Client: My target is ribosome-binding factor A from Bacteroidota: METIKQQRVASVIKRALSEIFVNEAKEWFGDAMITVTVVRVTADLKLAKVYLSIYGIADKNEVLKEIQILKPQIKNLMVQKIRHQLRWMPDLQFFIDDSLDYIEKIDNILNK

My starting nanobody is: QVQLVESGGGSAQPGGSLRLSCAVSGSLSYRTLMGWFRQAPGKQRELVARIGNSPSITNYADSVKGRFTISRDNGWNTVYLQSNSLKPEDSAVYYCNVREYPAYSNDKEDYWGQGTQVTVSS

Predicted structure:
């Protein structure tokens, strides 16, 4: 069960990362669209697990690899956006979230 | 010091092809994008194509999609632009670009080649 502080930190990070991906994704990833779906922060507030929906490109794992290469830049941009809201800057881990694929599968079944 | 040397420019007929190459020398971080820009007389320099660290991560200007292909060699710092189905409006000076994202800065660092002329006859 997440504390109120974990939920607040997760919300701040989700907003910041969503803005970063909106602003940078075209340059970094071309036509791939990246949505931050869920952020979960560990109880010690030192790690944020960031779940991403990636579409518009068949090779989602290659987009994730590129995100890992660009993680220092993503963290720099995040620090600038939130340094006055958080005392400590959690590290980031990125994961693919397949929830959009799941929603599309349900839509296909209902529309048969 | 980073240096970029373009080659492969020249003249072509409409519908023809040219392959541009850019050899990059010097020390680069792995946090780079490589690409091609072009500038026609009286116009601003515009992106043509860009390639990430993964060769499958590419970005194309709408005006060249389906006609131009960007690629890079494994094990070499060379980026290519295969320019097919050339049109007179593709005539421009083509510039190779390397964009670095230093780990300790929000600044972007751009390196440019000298440019190579592409001329497509009307």
């Amino acid at each position: 069960m997440e504390t109120i502080k974990q939920q607040r930190v997760a919300s701040v990070i989700k907003r910041a990362l969503s803005e970063i991906f909106v602003n940078e994704a075209k340059e970094w990833f071309g036509d791939a669209m990246i949505t931050v779906t869920v952020v979960r922060v560990t109880a010690d507030l030192k790690l944020a697990k960031v779940y991403l929906s990636i579409y518009g490109i068949a090779d989602k794992n290659e987009v994730l690899k590129e995100i890992q290469i660009l993680k220092p830049q993503i963290k720099n941009l995040m620090v600038q956006k939130i340094r006055h809201q958080l005392r400590w800057m959690p590290d980031l881990q990125f994961f693919i979230d397949d929830s959009l694929d799941y929603i599309e599968k349900i839509d296909n079944i209902l529309n048969k | 010091q980073v240096q970029l040397v373009e080659s492969g420019g020249g003249s072509a007929q409409p519908g023809g092809s040219l392959r541009l190459s850019c050899a990059v020398s010097g020390s680069l971080s792995y946090r780079t994008l490589m690409g091609w820009f072009r500038q026609a007389p009286g116009k601003q320099r515009e992106l043509v194509a860009r390639i990430g660290n993964s060769p499958s991560i590419t970005n194309y200007a709408d005006s060249v999609k389906g006609r131009f292909t960007i690629s890079r060699d494994n094990g070499w710092n060379t980026v290519y632009l295969q320019s097919n189905s050339l049109k007179p409006e593709d005539s421009a000076v083509y510039y190779c670009n390397v964009r670095e994202y230093p780990a300790y800065s929000n600044d972007k660092e751009d390196y440019w080649g000298q440019g190579t002329q592409v001329t497509v006859s009307s």

Where do they meet?

Consultant: The site is mostly helical. One target stretch supplies acidic E27 beside aromatic W28 and F29; another runs from acidic E62 and E66, past I69 and P72, to Q80. Both chains are numbered sequentially, without an antibody scheme. Every structure and outcome here is a computed prediction, not a laboratory measurement.

Client: Round one makes L33D, N59D and Y104L in the binder. L33 rests against target E27, N59 hydrogen-bonds to the K26 backbone and touches G30, and Y104 grazes N76. What happens?

Consultant: Computed binding goes down sharply, and no reliable binding mode emerges. Two new carboxylates near target E27 may be repelled, but the three mutations' effects are entangled.

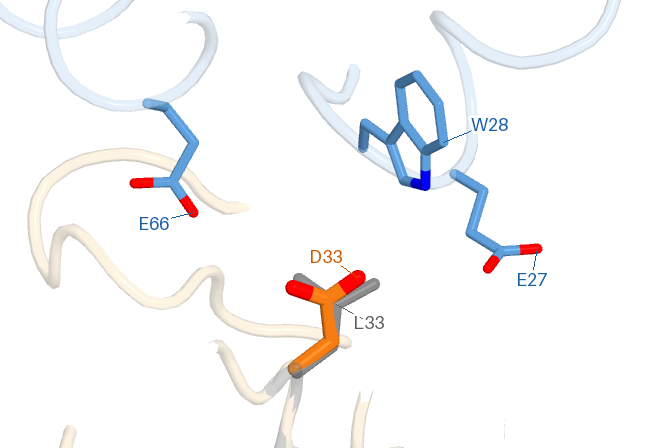
L33D overlaid on the earlier pose, with the old side chain gray, the new one orange, and target E27, W28 and E66 blue. Only one of the repeated predictions is pictured each time, with dashes for its possible hydrogen bonds; the text counts only contacts that most of the models share.

Client: What about I57F, T58I and R99K? Binder I57 nestles against target F29, E62 and V63, T58 brushes G30, and R99 forms a salt bridge with E27.

Consultant: Predicted affinity is far lower, and the nanobody's placement is uncertain. Phenylalanine might crowd its niche, or lysine might reach target E27 less well than arginine.

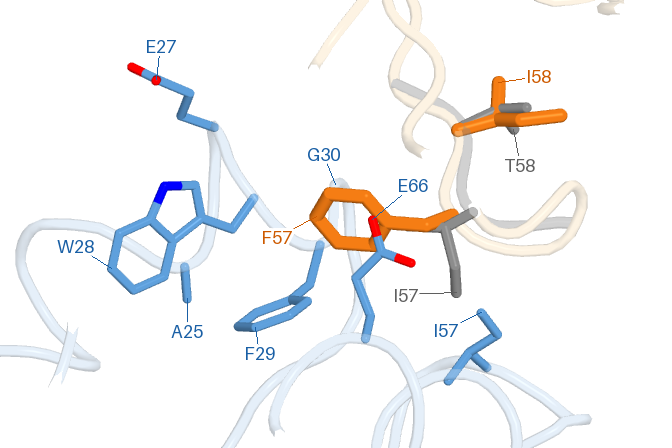
I57F and T58I overlaid on the earlier pose, near target F29, G30 and E66.

Client: And Y101T alone? This CDR3 tyrosine hydrogen-bonds to target E27 and W28, lies against W28 and Q73, and makes a backbone hydrogen bond with Q73.

Consultant: It is predicted to be strongly deleterious, leaving no dependable pose. Threonine keeps a hydroxyl but probably lacks the reach and aromatic surface to span those residues.

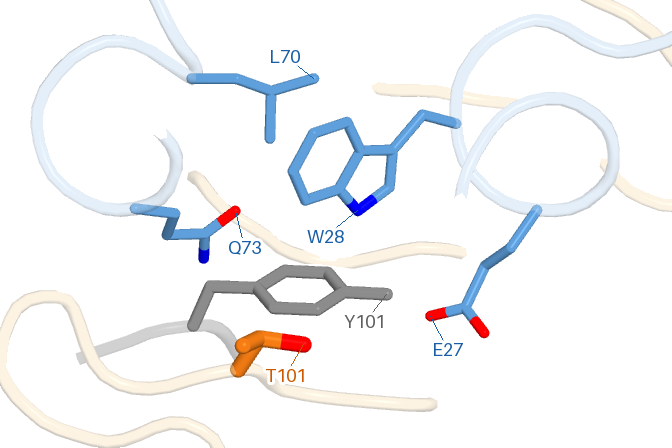
Y101T with target E27, W28, L70 and Q73.

Client: Round four is A103P, where the alanine has a backbone hydrogen bond with target N76.

Consultant: That is predicted to be neutral, so the starting design remains the running best. Proline meets target P72, but the N76 bond disappears, as do binder Y30's contact with I69 and Y101's bond to W28. Gains and losses plausibly cancel.

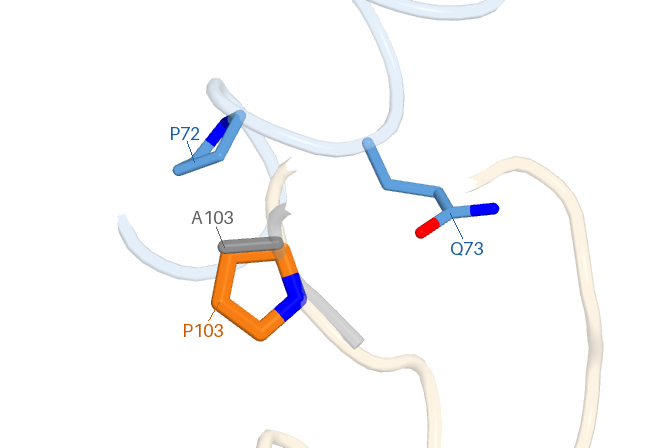
A103P beside target P72 and Q73.

Client: What does N59D do by itself, replacing the asparagine that contacts the target's K26 backbone and G30?

Consultant: It gives a much poorer predicted binder with no settled orientation. Aspartate cannot donate a side-chain hydrogen bond, and it brings negative charge near target E27. That could be enough to explain round one, without clearing the other two mutations.

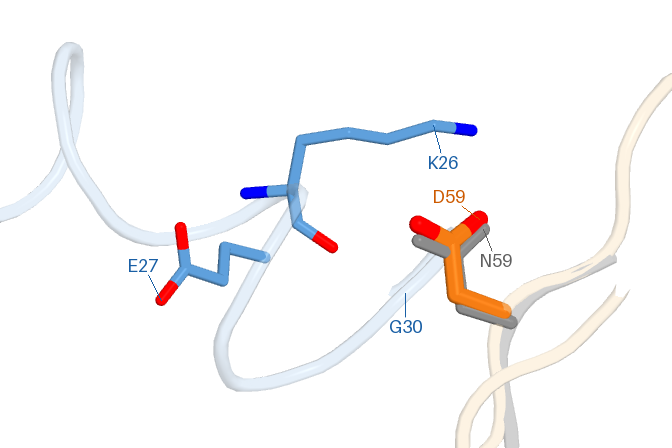
N59D overlaid on the earlier pose, near target K26, E27 and G30.

Client: Next is N106V in CDR3. The asparagine leans on target N76.

Consultant: Computed binding goes up, and this becomes the running best. Valine contacts target N76, L77 and Q80 and makes a backbone hydrogen bond with Q73, while binder L33 gains contact with W28. A compact nonpolar side chain probably suits the helix face around L77.

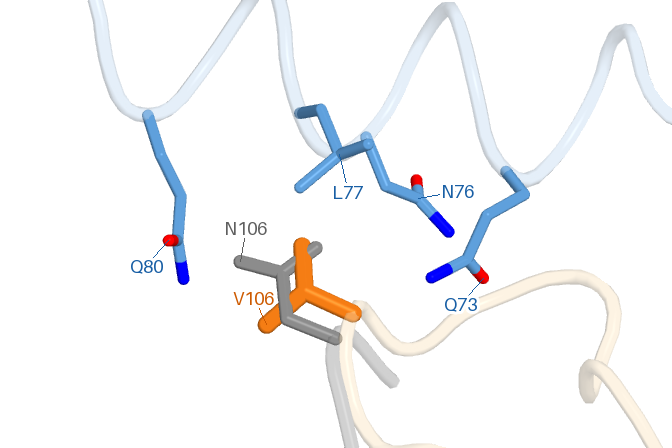
N106V with target Q73, N76, L77 and Q80.

Client: Round seven adds R31Y, I57L and A103P. Binder R31 touches target I69 and P72; binder I57 now touches F29, E62, V63 and E66; A103 has its backbone bond to N76.

Consultant: Together they are expected to enhance affinity, and all three carry forward. Y31 hydrogen-bonds to target E66 and lies across E66, I69 and L70. L57 keeps only F29, while P103 touches P72 and retains the N76 bond. Binder R50 gains contact with E27, though N53 and S54 lose backbone bonds to E66. Tyrosine's mix of ring and hydroxyl may help, but no mutation can take sole credit.

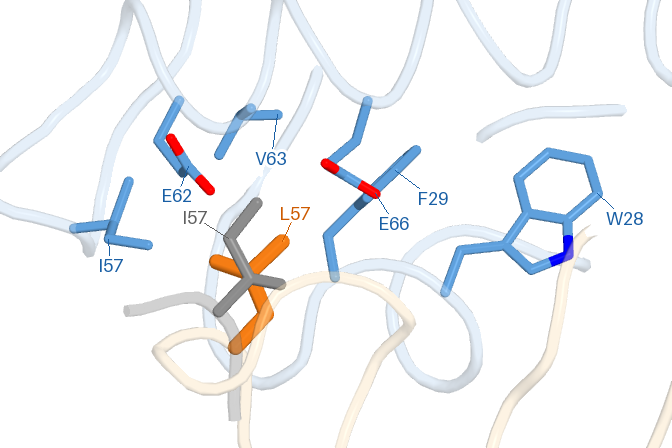
Binder I57L with target F29, E62, V63 and E66.

Client: How do S54K, N59K and P103W fare? S54 hydrogen-bonds to target E62 and touches E66, N59 now rests on K26, and P103 contacts P72 and N76.

Consultant: Predicted affinity is much lower, with no trustworthy arrangement of the complex. Lysine at 59 may repel target K26, or the larger residues at 54 and 103 may not fit. Acidic neighbors evidently do not guarantee that added lysines pay off.

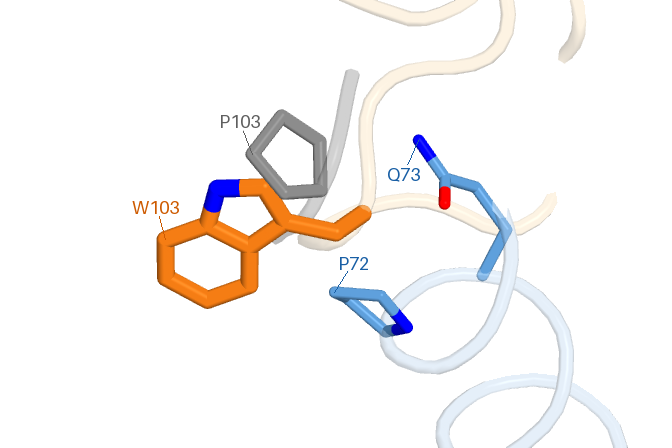
P103W beside target P72 and Q73.

Client: Round nine combines L33W, R50K and V106Q. L33 touches target E27 and W28, R50 touches E27, and V106 covers N76, L77 and Q80.

Consultant: The set is predicted to be highly deleterious, and the docking is unresolved. Tryptophan could be too bulky and glutamine too polar, though there are no contacts to confirm either idea.

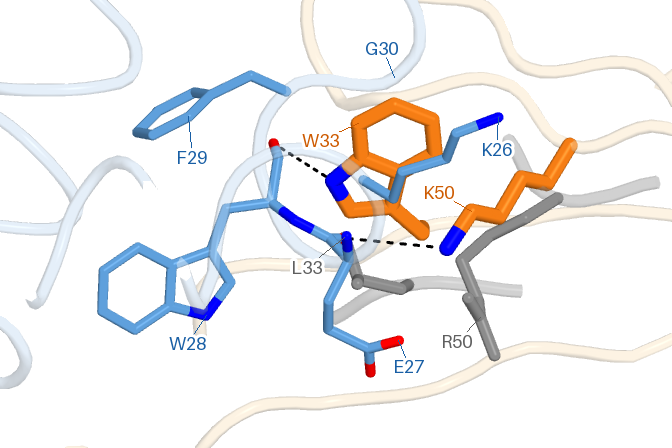
L33W and R50K near target E27, W28 and F29.

Client: And R50F alone, replacing the arginine against target E27?

Consultant: Computed binding drops steeply, and no clear pose remains. The positive charge probably complements E27, whereas phenylalanine would set a nonpolar ring against a carboxylate.

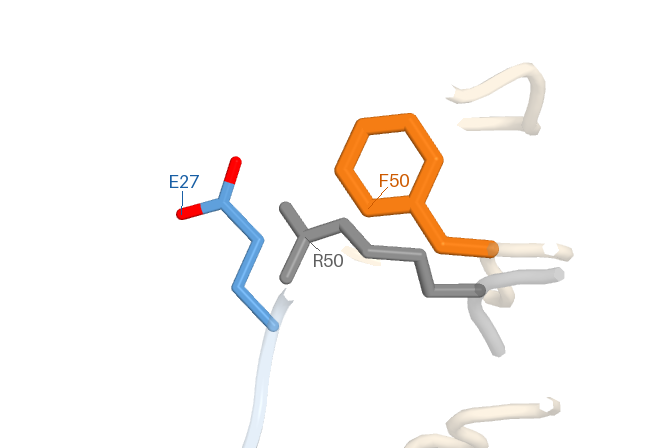
R50F beside target E27.

Client: Then come R50H, S54T and Y104L. R50 lies against target E27, S54 bonds to E62 and touches E66, and Y104 skims N76.

Consultant: This is a far poorer predicted binder, without a credible placement. Shorter, mostly neutral histidine may not substitute for arginine, consistent with the other replacements at 50, but its companions could also contribute.

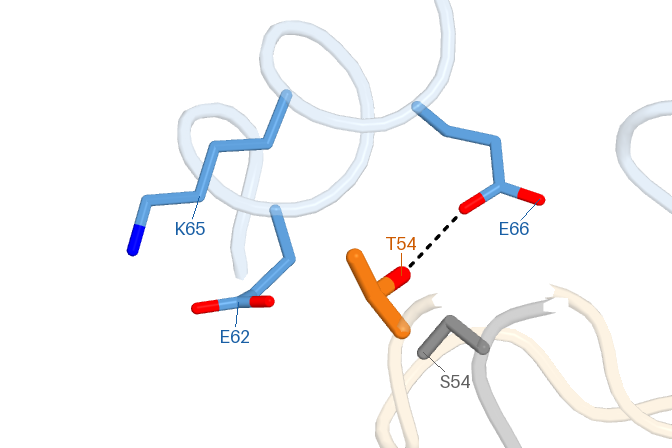
S54T with target E62, K65 and E66.

Client: Round twelve is P102S. The proline makes only glancing contact with target Q73.

Consultant: Predicted affinity is higher, making this the running best. Serine itself only brushes target Q73 and N76, so its contacts do not explain the gain. Elsewhere, binder Y30 settles against I69 and P72 and hydrogen-bonds to the I69 backbone, while Y101 loses its backbone bond with Q73. Removing proline's constraint may let the loops reseat.

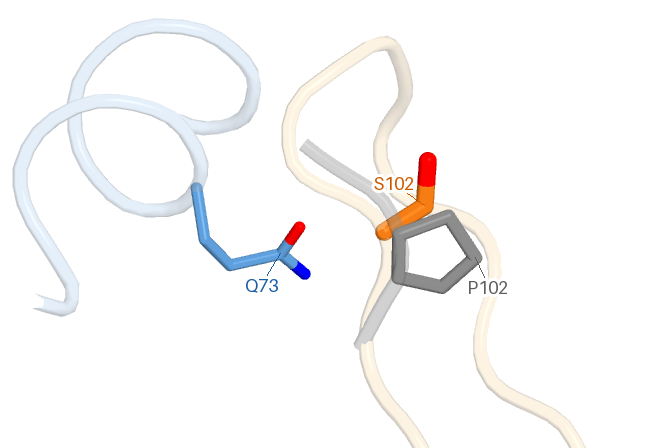
P102S beside target Q73.

Client: What about L33N, S105Y and V106S? L33 touches target E27, S105 has a backbone bond with N76, and V106 sits on N76, L77 and Q80.

Consultant: They are expected to reduce affinity greatly. N33 bonds to the target's E27 backbone, but Y105 finds no lasting partner and S106 keeps only N76. Binder N53 and P103 also lose their hydrogen bonds. A loosened CDR3 grip is one plausible cause.

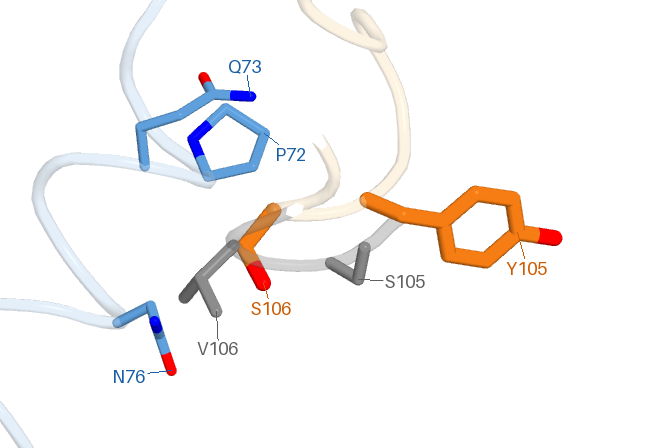
V106S and S105Y near target P72, Q73 and N76, with the old binder overlaid on the new pose.

Client: Next, N53R replaces an asparagine that hydrogen-bonds to target E66.

Consultant: Computed binding is essentially unchanged, so the mutation is not kept. Arginine forms a salt bridge with E66, and binder R50 gains one with E27. However, R53 also approaches positively charged target K65, which may offset the benefit.

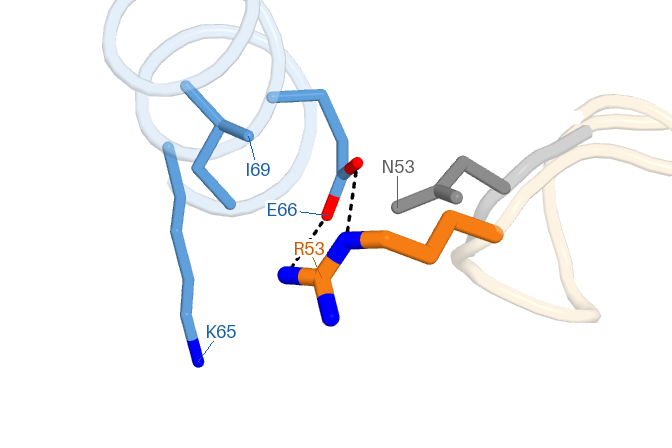
N53R with target K65, E66 and I69.

Client: What if V106N restores the original residue, where valine contacts target N76, L77 and Q80?

Consultant: Predicted affinity is lower, and valine stays. Asparagine still touches N76 and L77 and even hydrogen-bonds to Q80. As in round six, nonpolar packing seems to be worth more here, perhaps because burying an amide costs it its water partners.

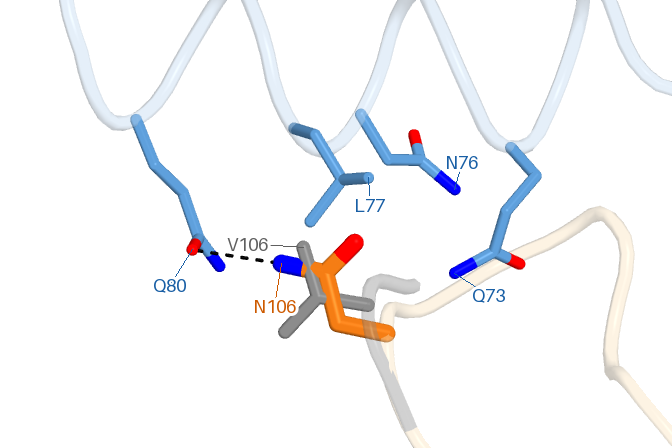
V106N with target Q73, N76, L77 and Q80.

Client: And Y31H? The tyrosine hydrogen-bonds to target E66 and lies against E66, I69 and L70.

Consultant: Computed binding goes far down. Histidine touches only I69, and neighboring binder Y30 loses its hold on I69 and P72, although N53 and L57 gain contacts with E66. The smaller ring probably cannot bridge the acidic and nonpolar parts of this helix.

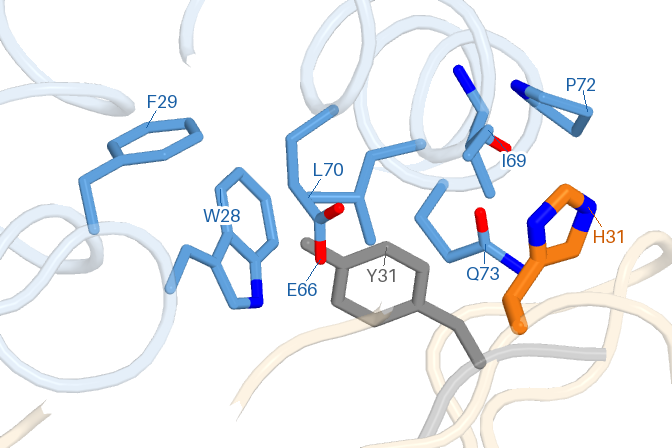
Y31H with target E66, I69, L70 and P72.

Client: Which design comes out best overall?

Consultant: The one from round twelve, carrying R31Y, I57L, P102S, A103P and N106V. It is a far better predicted binder than the start, with a confidently modelled interface.

Its sequence is: QVQLVESGGGSAQPGGSLRLSCAVSGSLSYYTLMGWFRQAPGKQRELVARIGNSPSLTNYADSVKGRFTISRDNGWNTVYLQSNSLKPEDSAVYYCNVREYSPYSVDKEDYWGQGTQVTVSS

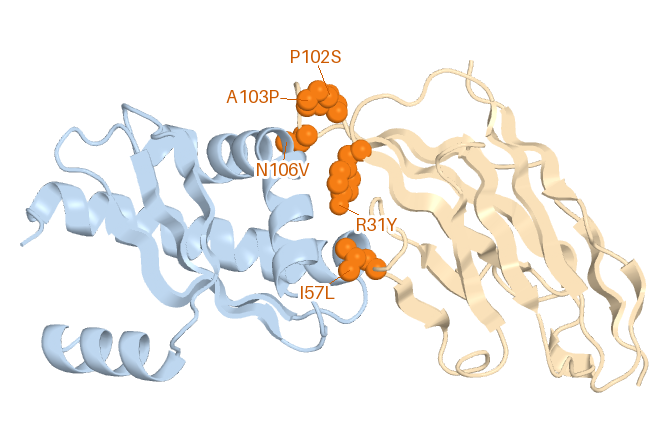
The final complex, with the target pale blue, the binder pale orange and the mutated side chains as orange spheres.

Client: So what does this target want from a binder?

Consultant: The predictions favor tyrosine at binder position 31 against target E66, I69 and L70, tyrosine at 101 against E27, W28 and Q73, and compact, nonpolar valine at 106 near L77. They also prefer serine to proline at 102, possibly because it helps binder Y30 reach I69 and P72.

Around target E27, the favored design keeps positively charged binder R50, R99 and K108, with neutral N59 nearby. Small polar binder residues N53, S54 and S56 hydrogen-bond to the E62 and E66 patch, L57 covers F29, and P103 and S105 make backbone bonds with N76, though several of these roles are not tested singly.

The predictions argue against shrinking the tyrosines at 31 and 101, placing an acid at 59, replacing arginine 50 or making 106 polar. An extra salt bridge or hydrogen bond does not by itself ensure higher predicted affinity.